Minibinder design against phenolic acid decarboxylase

The target was phenolic acid decarboxylase, and the binder was a 90-residue minibinder.

Target sequence: MYVKNATTIDYRIHSGMVGGRWVKDQEVDLVALDDDVYKISWHEPTGTSVVVNVLPTRRRLHGTIFFPRWVEEAGGRTVVFQNDHLDEMRAFRDAGPTYPVLVVPEFAHLTLFEHVGTDDESVVAVPPGDPGLDVTHRQGWDQRRAAQAPE

Starting binder sequence: NDSDEKFNLEPGDSFYIMSLNFDSPEEAAEELIKVLKLHGVDVEEIEDDIYEEFEDVDIDDEDELNDLMMEVQDEAYEEYGDDYGYYYYR

Predicted complex (target, then binder):
């Protein structure tokens, strides 16, 4: 996940039901709930809603994903670069079925932290599993960790 | 006081999210091995030790699982972090 600016994320899904899906320019609500607790929430063109609570110091996340029925039944249709298929995703959303919604609460571990700077269109520019991602993640995480060490 | 290593999330940050929803300790160990490979750790010497570290974990206890993920990663980076030319610990 890349927090591109105060209102926007770019992200890749590397594995699971919709593994291979990637997205740019997702509008989000980002709030600090406390010093080490942040909430990011958004609604996708697919009709999926996501809320995540990020605890960076503890390397911890809890998220809840609200899948419309059609995404649960046919999630493979979302495995695209969403930005090239927005009208198609909205058409699937509108066709449904939406209900019953599948609610998926999940804990996650956070790693590969990097501060790359805001509004960098190169951070999420290739699909999940691209060979160049391994080198980029490793270098950035090392630099971020060194910069955040106690002084 | 846990540490002076508190991190803020801010615009411009990037990170990887690893689900902790596993069916077995073996699956959890396999996922951590993938993360270590992304960090350039040569896991071949330590894979069996990682599987052993996860053998008795309560896969349904998120706190225990997350703490174990952190501990195994921090130990691996301390031992093999010189491959990056960086030190994660002071």
């Amino acid at each position: 996940m890349y927090v591109k600016n105060a209102t926007t994320i770019d992200y890749r899904i590397h594995s699971g039901m919709v593994g291979g899906r990637w997205v740019k320019d997702q509008e989000v609500d980002l709030v600090a709930l406390d010093d080490d607790v942040y909430k990011i929430s958004w609604h996708e063109p697919t009709g999926t809603s996501v809320v995540v609570n990020v605890l960076p110091t503890r390397r911890r996340l809890h998220g809840t994903i609200f899948f419309p029925r059609w995404v649960e039944e046919a999630g493979g249709r979302t495995v695209v670069f969403q930005n090239d298929h927005l009208d198609e995703m909205r058409a699937f959303r509108d066709a449904g079925p939406t209900y019953p919604v599948l609610v998926v609460p999940e804990f996650a571990h956070l790693t590969l932290f990097e501060h790359v700077g805001t509004d960098d269109e190169s951070v999420v520019a290739v699909p999940p599993g691209d060979p160049g991602l391994d080198v980029t993640h490793r270098q950035g995480w090392d630099q971020r960790r060194a910069a955040q060490a106690p002084e | 006081n846990d540490s002076d290593e508190k991190f803020n999330l801010e615009p411009g940050d990037s990170f990887y999210i690893m689900s902790l929803n596993f069916d077995s300790p073996e699956e959890a160990a396999e996922e951590l091995i993938k993360v270590l490979k992304l960090h350039g750790v040569d896991v071949e010497e330590i894979e069996d030790d990682i599987y052993e570290e996860f053998e008795d974990v309560d896969i349904d206890d998120e706190d225990e699982l997350n703490d174990l993920m952190m501990e195994v990663q921090d130990e691996a980076y301390e031992e093999y972090g010189d491959d990056y030319g960086y030190y994660y610990y002071r």

The structures were modelled, and every effect on binding reported here was likewise inferred from a computed interface score, not measured in an experiment. A candidate replaced the best design so far only when it was predicted to improve binding.

1. The first candidate carried D74N + Y84H and was predicted to be neutral. In the starting design, Asp74 on helix 3 formed a salt bridge with target Arg59, which the uncharged Asn74 could not keep. Residue 84, in the C-terminal loop, had no steady target contact as either Tyr or His. The result suggests that the Asp74 salt bridge contributed little by itself.

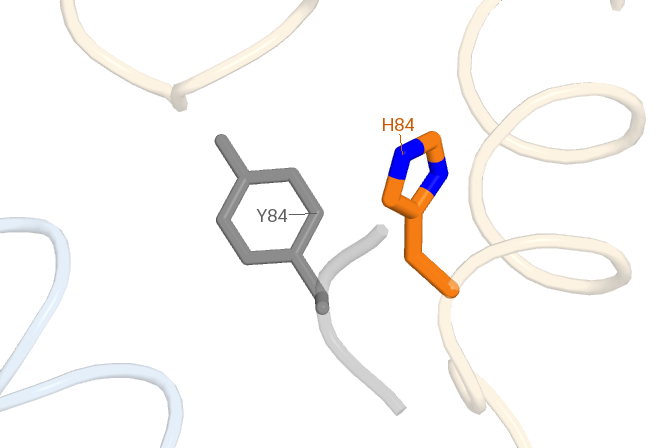
Close-up of Y84H, with the old side chain in gray and the new one in orange; the old binder is laid onto the new pose, and no target residue is close enough to be drawn. These views use one predicted model apiece and draw its polar contacts as dashes; the text counts only contacts that most of the models share.

2. E10R + L38E + Y86F was also predicted to be neutral. Arg10, in the loop before strand 1, stayed against target His115 and added a hydrogen bond to it. On helix 1, Leu38 had rested on target Leu112, whereas Glu38 only grazed Val135. Residue 86 made no steady contact before or after. The nonpolar contact of Leu38 was probably of minor value, or was offset by the gain at residue 10.

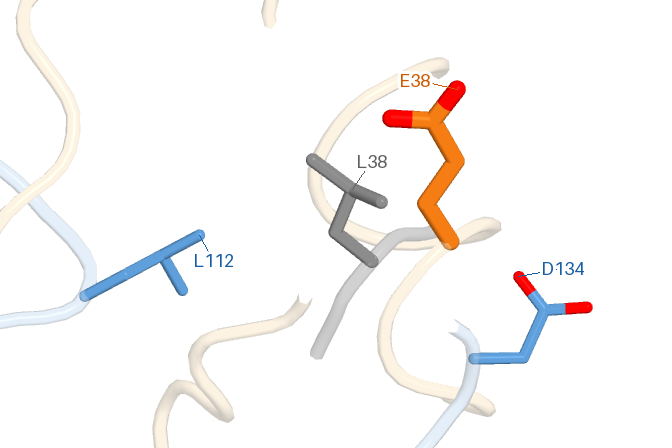
Close-up of L38E, with target residues Leu112 and Asp134 drawn.

3. F7V + L20W + D63A was predicted to impair binding. Val7, in the N-terminal loop, still touched target Pro56 and Thr57 and also reached Phe113. Trp20, in the loop after strand 1, kept its side-chain contacts but lost the backbone hydrogen bonds with target Phe107. On helix 3, Ala63 could not form the salt bridge that Asp63 had made with Arg60. These losses may explain the result, but the whole pose shifted, so no single mutation can be blamed.

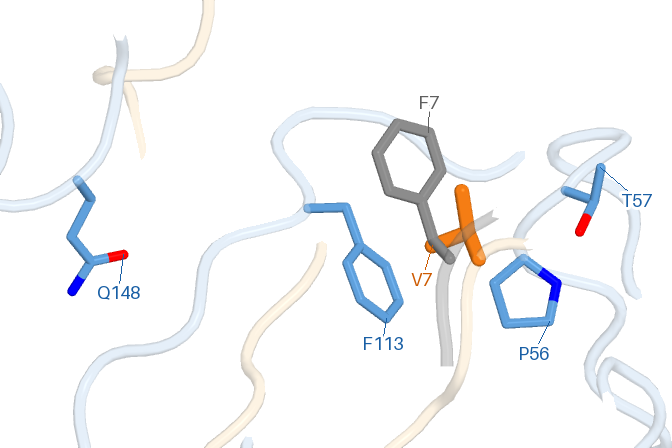
Close-up of F7V, with target residues Pro56, Thr57, Phe113 and Gln148 drawn.

4. F7L + Q73E was predicted to improve binding, and both mutations were carried forward. Leu7 kept the contacts of Phe7 with target Pro56 and Thr57, including the backbone hydrogen bond to Thr57. On helix 3, Glu73 retained the hydrogen bonds of Gln73 to His109 and Thr111 and gained a salt bridge with Arg59. The added negative charge beside a basic residue is a likely contributor, although the two mutations were not separated.

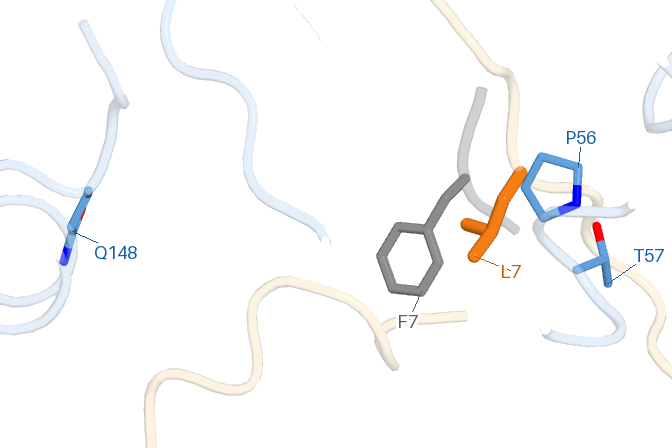
Close-up of F7L, with target residues Pro56, Thr57 and Gln148 drawn.

5. N1R + E73D + Y87W was predicted to impair binding. Residue 1 touched nothing steadily in either form. Asp73 kept the salt bridge with target Arg59 but lost contact with His109, plausibly because its side chain is shorter than that of Glu. In the C-terminal loop, Tyr87 had used its side chain to hydrogen-bond to the backbone of Leu112 and Phe113; Trp87 made no steady contact.

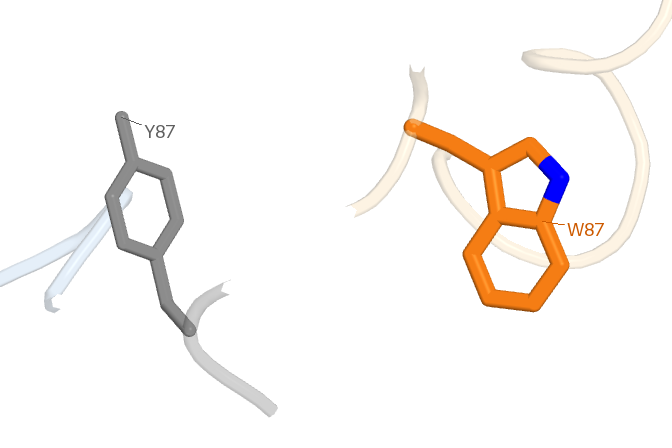
Close-up of Y87W, with the old binder laid onto the new pose and no target residue close enough to be drawn.

6. The candidate with N1D + N66D + Y88K showed a predicted loss. On helix 3, Asp66 exchanged the hydrogen bond of Asn66 to the backbone of target Arg58 for a salt bridge with Arg60. Lys88, in the C-terminal loop, gained backbone hydrogen bonds with Phe113 and His115 and a salt bridge with Glu114, whereas Tyr88 had only rested on Arg59. Residue 1 again lacked steady contact. The contacts, richer on balance, do not explain the loss.

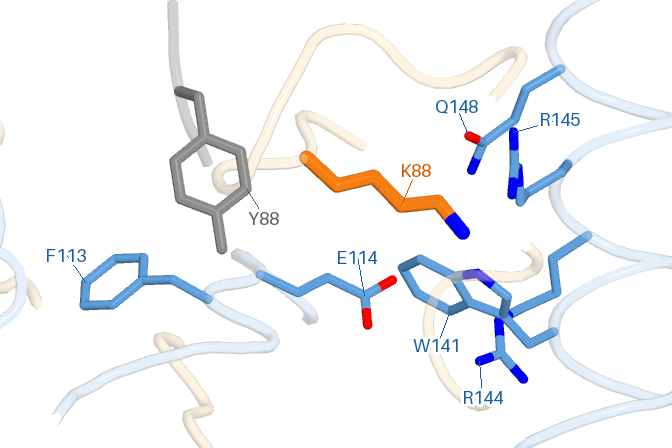
Close-up of Y88K, with the old binder laid onto the new pose and target residues including Phe113, Glu114, Trp141 and Arg144 drawn.

7. L20Y + M69Q + Y86F was predicted to be deleterious. Tyr20 still lay against target Phe107, Ala108 and His109 but, like Trp20 earlier, lacked the backbone hydrogen bonds with Phe107. Gln69, on helix 3, stayed against His109, and residue 86 had little contact to lose. A bulky aromatic side chain at residue 20 may disturb the local backbone pairing, though the mutations were tested together.

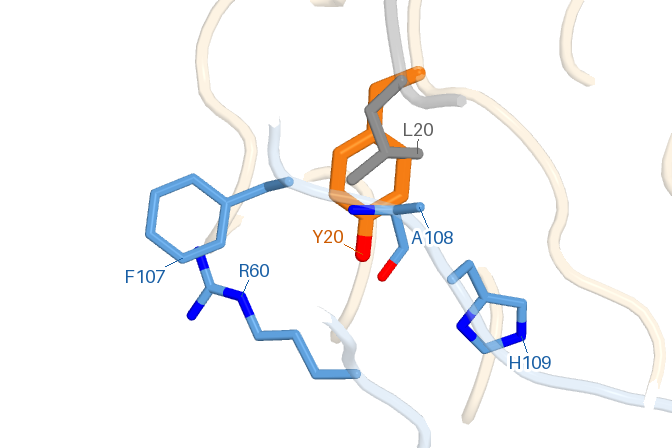
Close-up of L20Y, with target residues Arg60, Phe107, Ala108 and His109 drawn.

8. V35L + E62Q + Y86H was predicted to impair binding. On helix 1, Leu35 kept the contact of Val35 with target Thr111 but lost the one with Leu112. Gln62, on helix 3, remained against Phe107 as Glu62 had, and residue 86 went from a slight touch on Arg144 to no steady contact. These small changes do not clearly account for the loss.

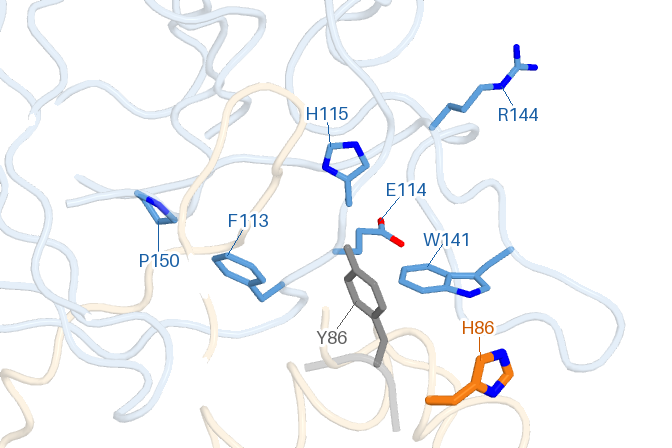
Close-up of Y86H, with target residues including Phe113, Glu114, Trp141 and Arg144 drawn.

9. For E62V + M69I, both on helix 3, the predicted effect was neutral. Val62 stayed against target Phe107, and Ile69 stayed against His109, as Glu62 and Met69 had. Both new side chains are nonpolar, which probably suits these contacts well enough, even though Val35 and His39 on helix 1 lost some of theirs.

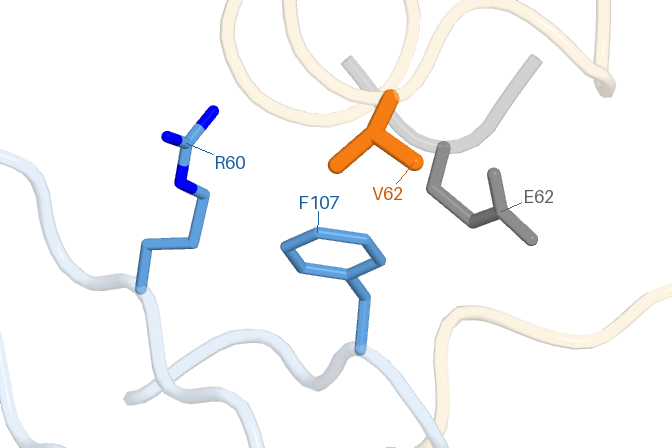
Close-up of E62V, with target residues Arg60 and Phe107 drawn.

10. F15E + M70Y + Y86L was predicted to impair binding. In strand 1, Glu15 preserved the backbone hydrogen bonds with target Met1 but lost the contact of Phe15 with Phe113. Tyr70, on helix 3, remained against Arg58 and Arg59, and Leu86 had no steady contact. A charged side chain probably fits poorly beside nonpolar Met1 and Leu110, although the other mutations may have contributed.

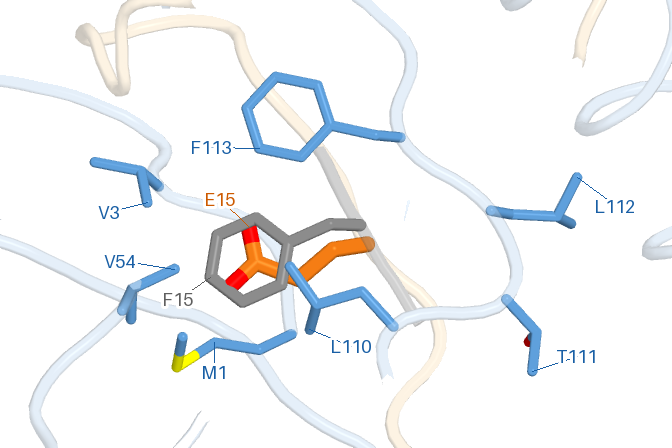
Close-up of F15E, with target residues including Met1, Val54, Leu110 and Phe113 drawn.

11. E62V + Y84L + Y87M was predicted to be neutral. Val62 again kept its place against target Phe107. In the C-terminal loop, Leu84 lost the contact of Tyr84 with Arg145, and Met87 lost both the side-chain hydrogen bonds and the nonpolar contacts of Tyr87 with Leu112 and Phe113. These loop contacts may therefore have added little in this setting.

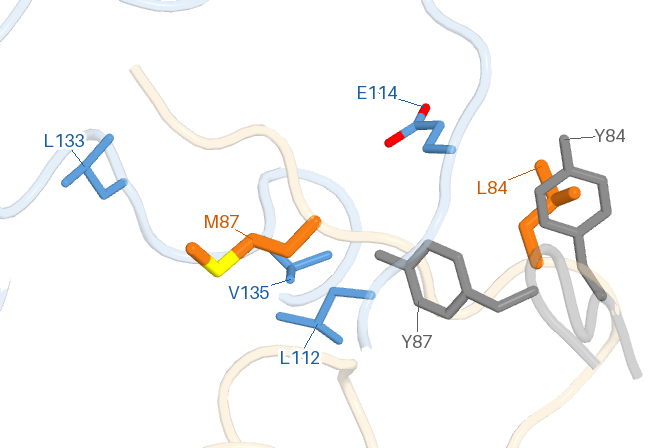
Close-up of Y87M and Y84L, with the old binder laid onto the new pose and target residues Leu112, Glu114, Leu133 and Val135 drawn.

12. L38M + Y84R brought no predicted change in binding. Met38, on helix 1, kept the contact of Leu38 with target Leu112, as expected of another nonpolar side chain. Arg84 lost the contact of Tyr84 with Arg145, perhaps because like charges repel, but the prediction showed no cost.

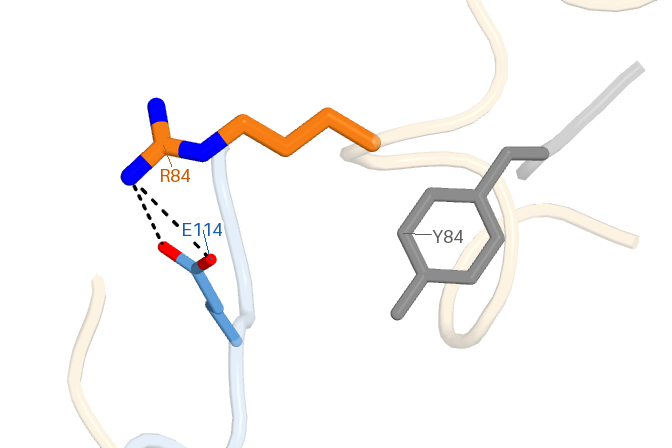
Close-up of Y84R, with the old binder laid onto the new pose and target residue Glu114 drawn.

13. F15Y + Y86M was predicted to be neutral. Tyr15 preserved every contact of Phe15, including the backbone hydrogen bonds with target Met1, probably because it keeps the aromatic ring. Met86 settled against Thr111, Leu112 and Phe113, where Tyr86 had only grazed Arg144, yet these added contacts brought no predicted gain.

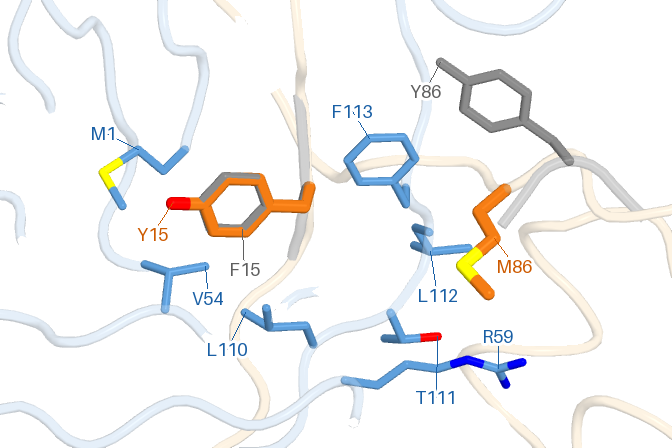
Close-up of F15Y and Y86M, with target residues including Met1, Leu110, Leu112 and Phe113 drawn.

14. K6Y + M69R + Y87H was predicted to impair binding strongly. Tyr6, in the N-terminal loop, stayed against target Asp35 and Asp36. Arg69 gained a side-chain hydrogen bond to the backbone of Arg59, but it also placed positive charge near that basic residue, a possible source of repulsion. His87 lost the contacts of Tyr87 with Leu112 and Phe113. The pose shifted as well, so the large loss cannot be assigned to one mutation.

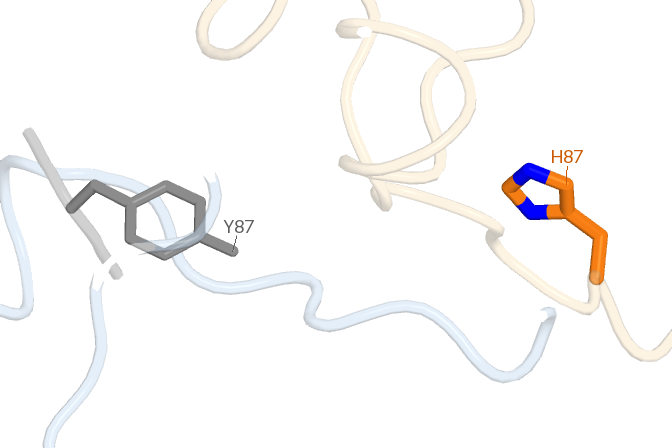
Close-up of Y87H, with the old binder laid onto the new pose and no target residue close enough to be drawn.

15. S14N + Y16E + Y87R was predicted to improve binding, and all three mutations joined F7L and Q73E in the best design so far. In strand 1, Asn14 kept the backbone hydrogen bonds with target Glu114 and added a hydrogen bond to that residue. Glu16 gave up the contacts of Tyr16 with His14 and Thr111 but formed a hydrogen bond to His137. Arg87 only grazed the target. The new polar contacts in strand 1 are a plausible source of the gain, though the mutations were not isolated.

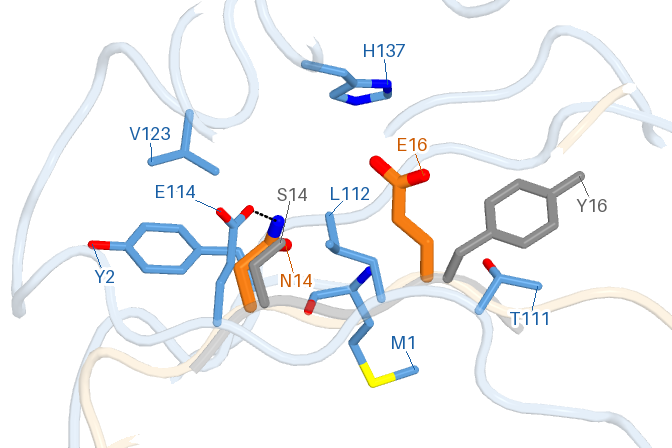
Close-up of S14N and Y16E, with target residues including Tyr2, Leu112, Glu114 and His137 drawn.

16. D13S + Y88F was predicted to be neutral. In strand 1, Ser13 kept the backbone hydrogen bonds with target Val3 but lost the hydrogen bond of Asp13 to His115. In the C-terminal loop, Phe88 settled against Arg59, Thr111, Leu112 and Phe113, where Tyr88 had made only slight contact. The nonpolar gain may have offset the polar loss.

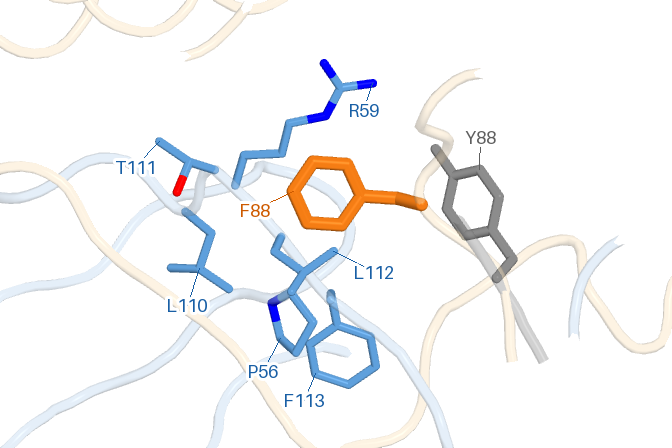
Close-up of Y88F, with the old binder laid onto the new pose and target residues including Arg59, Thr111, Leu112 and Phe113 drawn.

17. G12D + E62Q + R87H was predicted to be deleterious. In strand 1, Asp12 kept the backbone hydrogen bonds of Gly12 with target Val3, Val116 and Gly117. Uncharged Gln62 could not keep the salt bridge that Glu62 now made with Arg60, which may have contributed to the loss. Residue 87 touched the target only slightly in either form.

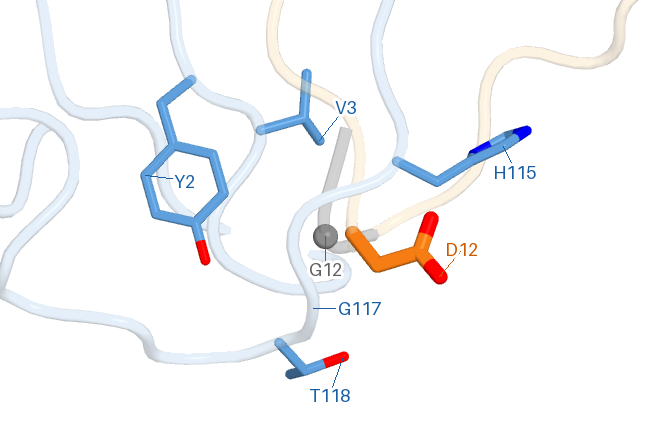
Close-up of G12D, with target residues Tyr2, Val3, His115, Gly117 and Thr118 drawn.

18. L7F + E16R + Y86F was predicted to impair binding strongly. Phe7 reproduced the contacts of Leu7. Arg16 kept the strand's backbone hydrogen bonds but lost the side-chain hydrogen bond of Glu16 to target His137. Phe86, without a hydroxyl group, lost the hydrogen bond of Tyr86 to the backbone of Pro56, along with the backbone hydrogen bonds with Phe113. The lost polar contacts probably mattered, but their separate shares are unknown.

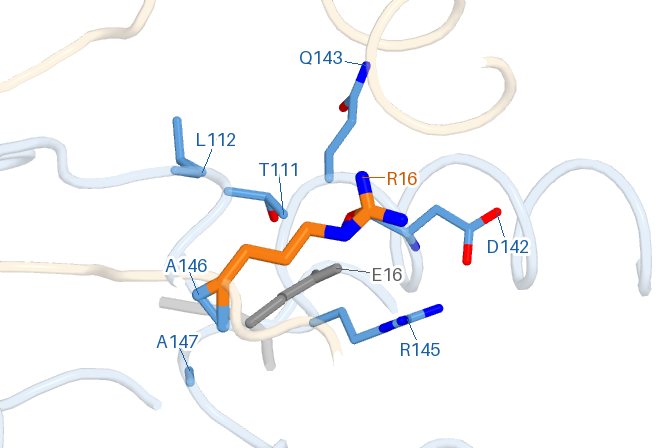
Close-up of E16R, with target residues including Thr111, Leu112, Asp142 and Arg145 drawn.

The overall best design therefore carried F7L + S14N + Y16E + Q73E + Y87R, with a large predicted gain over the starting design.

Final binder sequence: NDSDEKLNLEPGDNFEIMSLNFDSPEEAAEELIKVLKLHGVDVEEIEDDIYEEFEDVDIDDEDELNDLMMEVEDEAYEEYGDDYGYRYYR

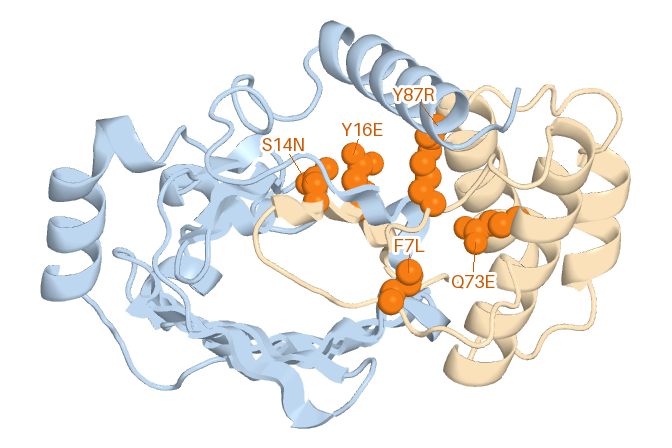
The whole final complex, with the target in pale blue, the binder in pale orange and the side chains that differ from the start as orange spheres.

The predictions favor a binder whose strand 1, residues 12 to 18, pairs through its backbone with target residues Met1, Val3 and His109 to Glu114. Within that strand, residue 15 should be aromatic: Phe and Tyr were equivalent, while Glu appeared in a losing candidate. Asn14 and Glu16 suit target Glu114 and His137, and Arg16 is best avoided, though neither residue was tested alone. Leu20 is worth keeping, since both Trp and Tyr there coincided with lost backbone pairing and weaker predicted binding.

Helix 3 faces the basic residues Arg58, Arg59 and Arg60 as well as His109. Glu73 is favored over the shorter Asp, and residue 69 is better nonpolar, as Met or Ile, than Gln or Arg. Acidic residues suit the arginines, but not every salt bridge is essential: D74N was neutral, and Val62 was tolerated where Gln62 was not, always alongside other mutations. In the N-terminal loop, Leu7 is the safest choice against Pro56 and Thr57.

Residues 38 and 84 tolerated every change tried. Tyr86 deserves more care once it contacts Pro56 and Phe113. At residue 87, Arg is preferred to His or Trp, with doubt, because its own contacts are slight. More contacts alone did not ensure a better prediction.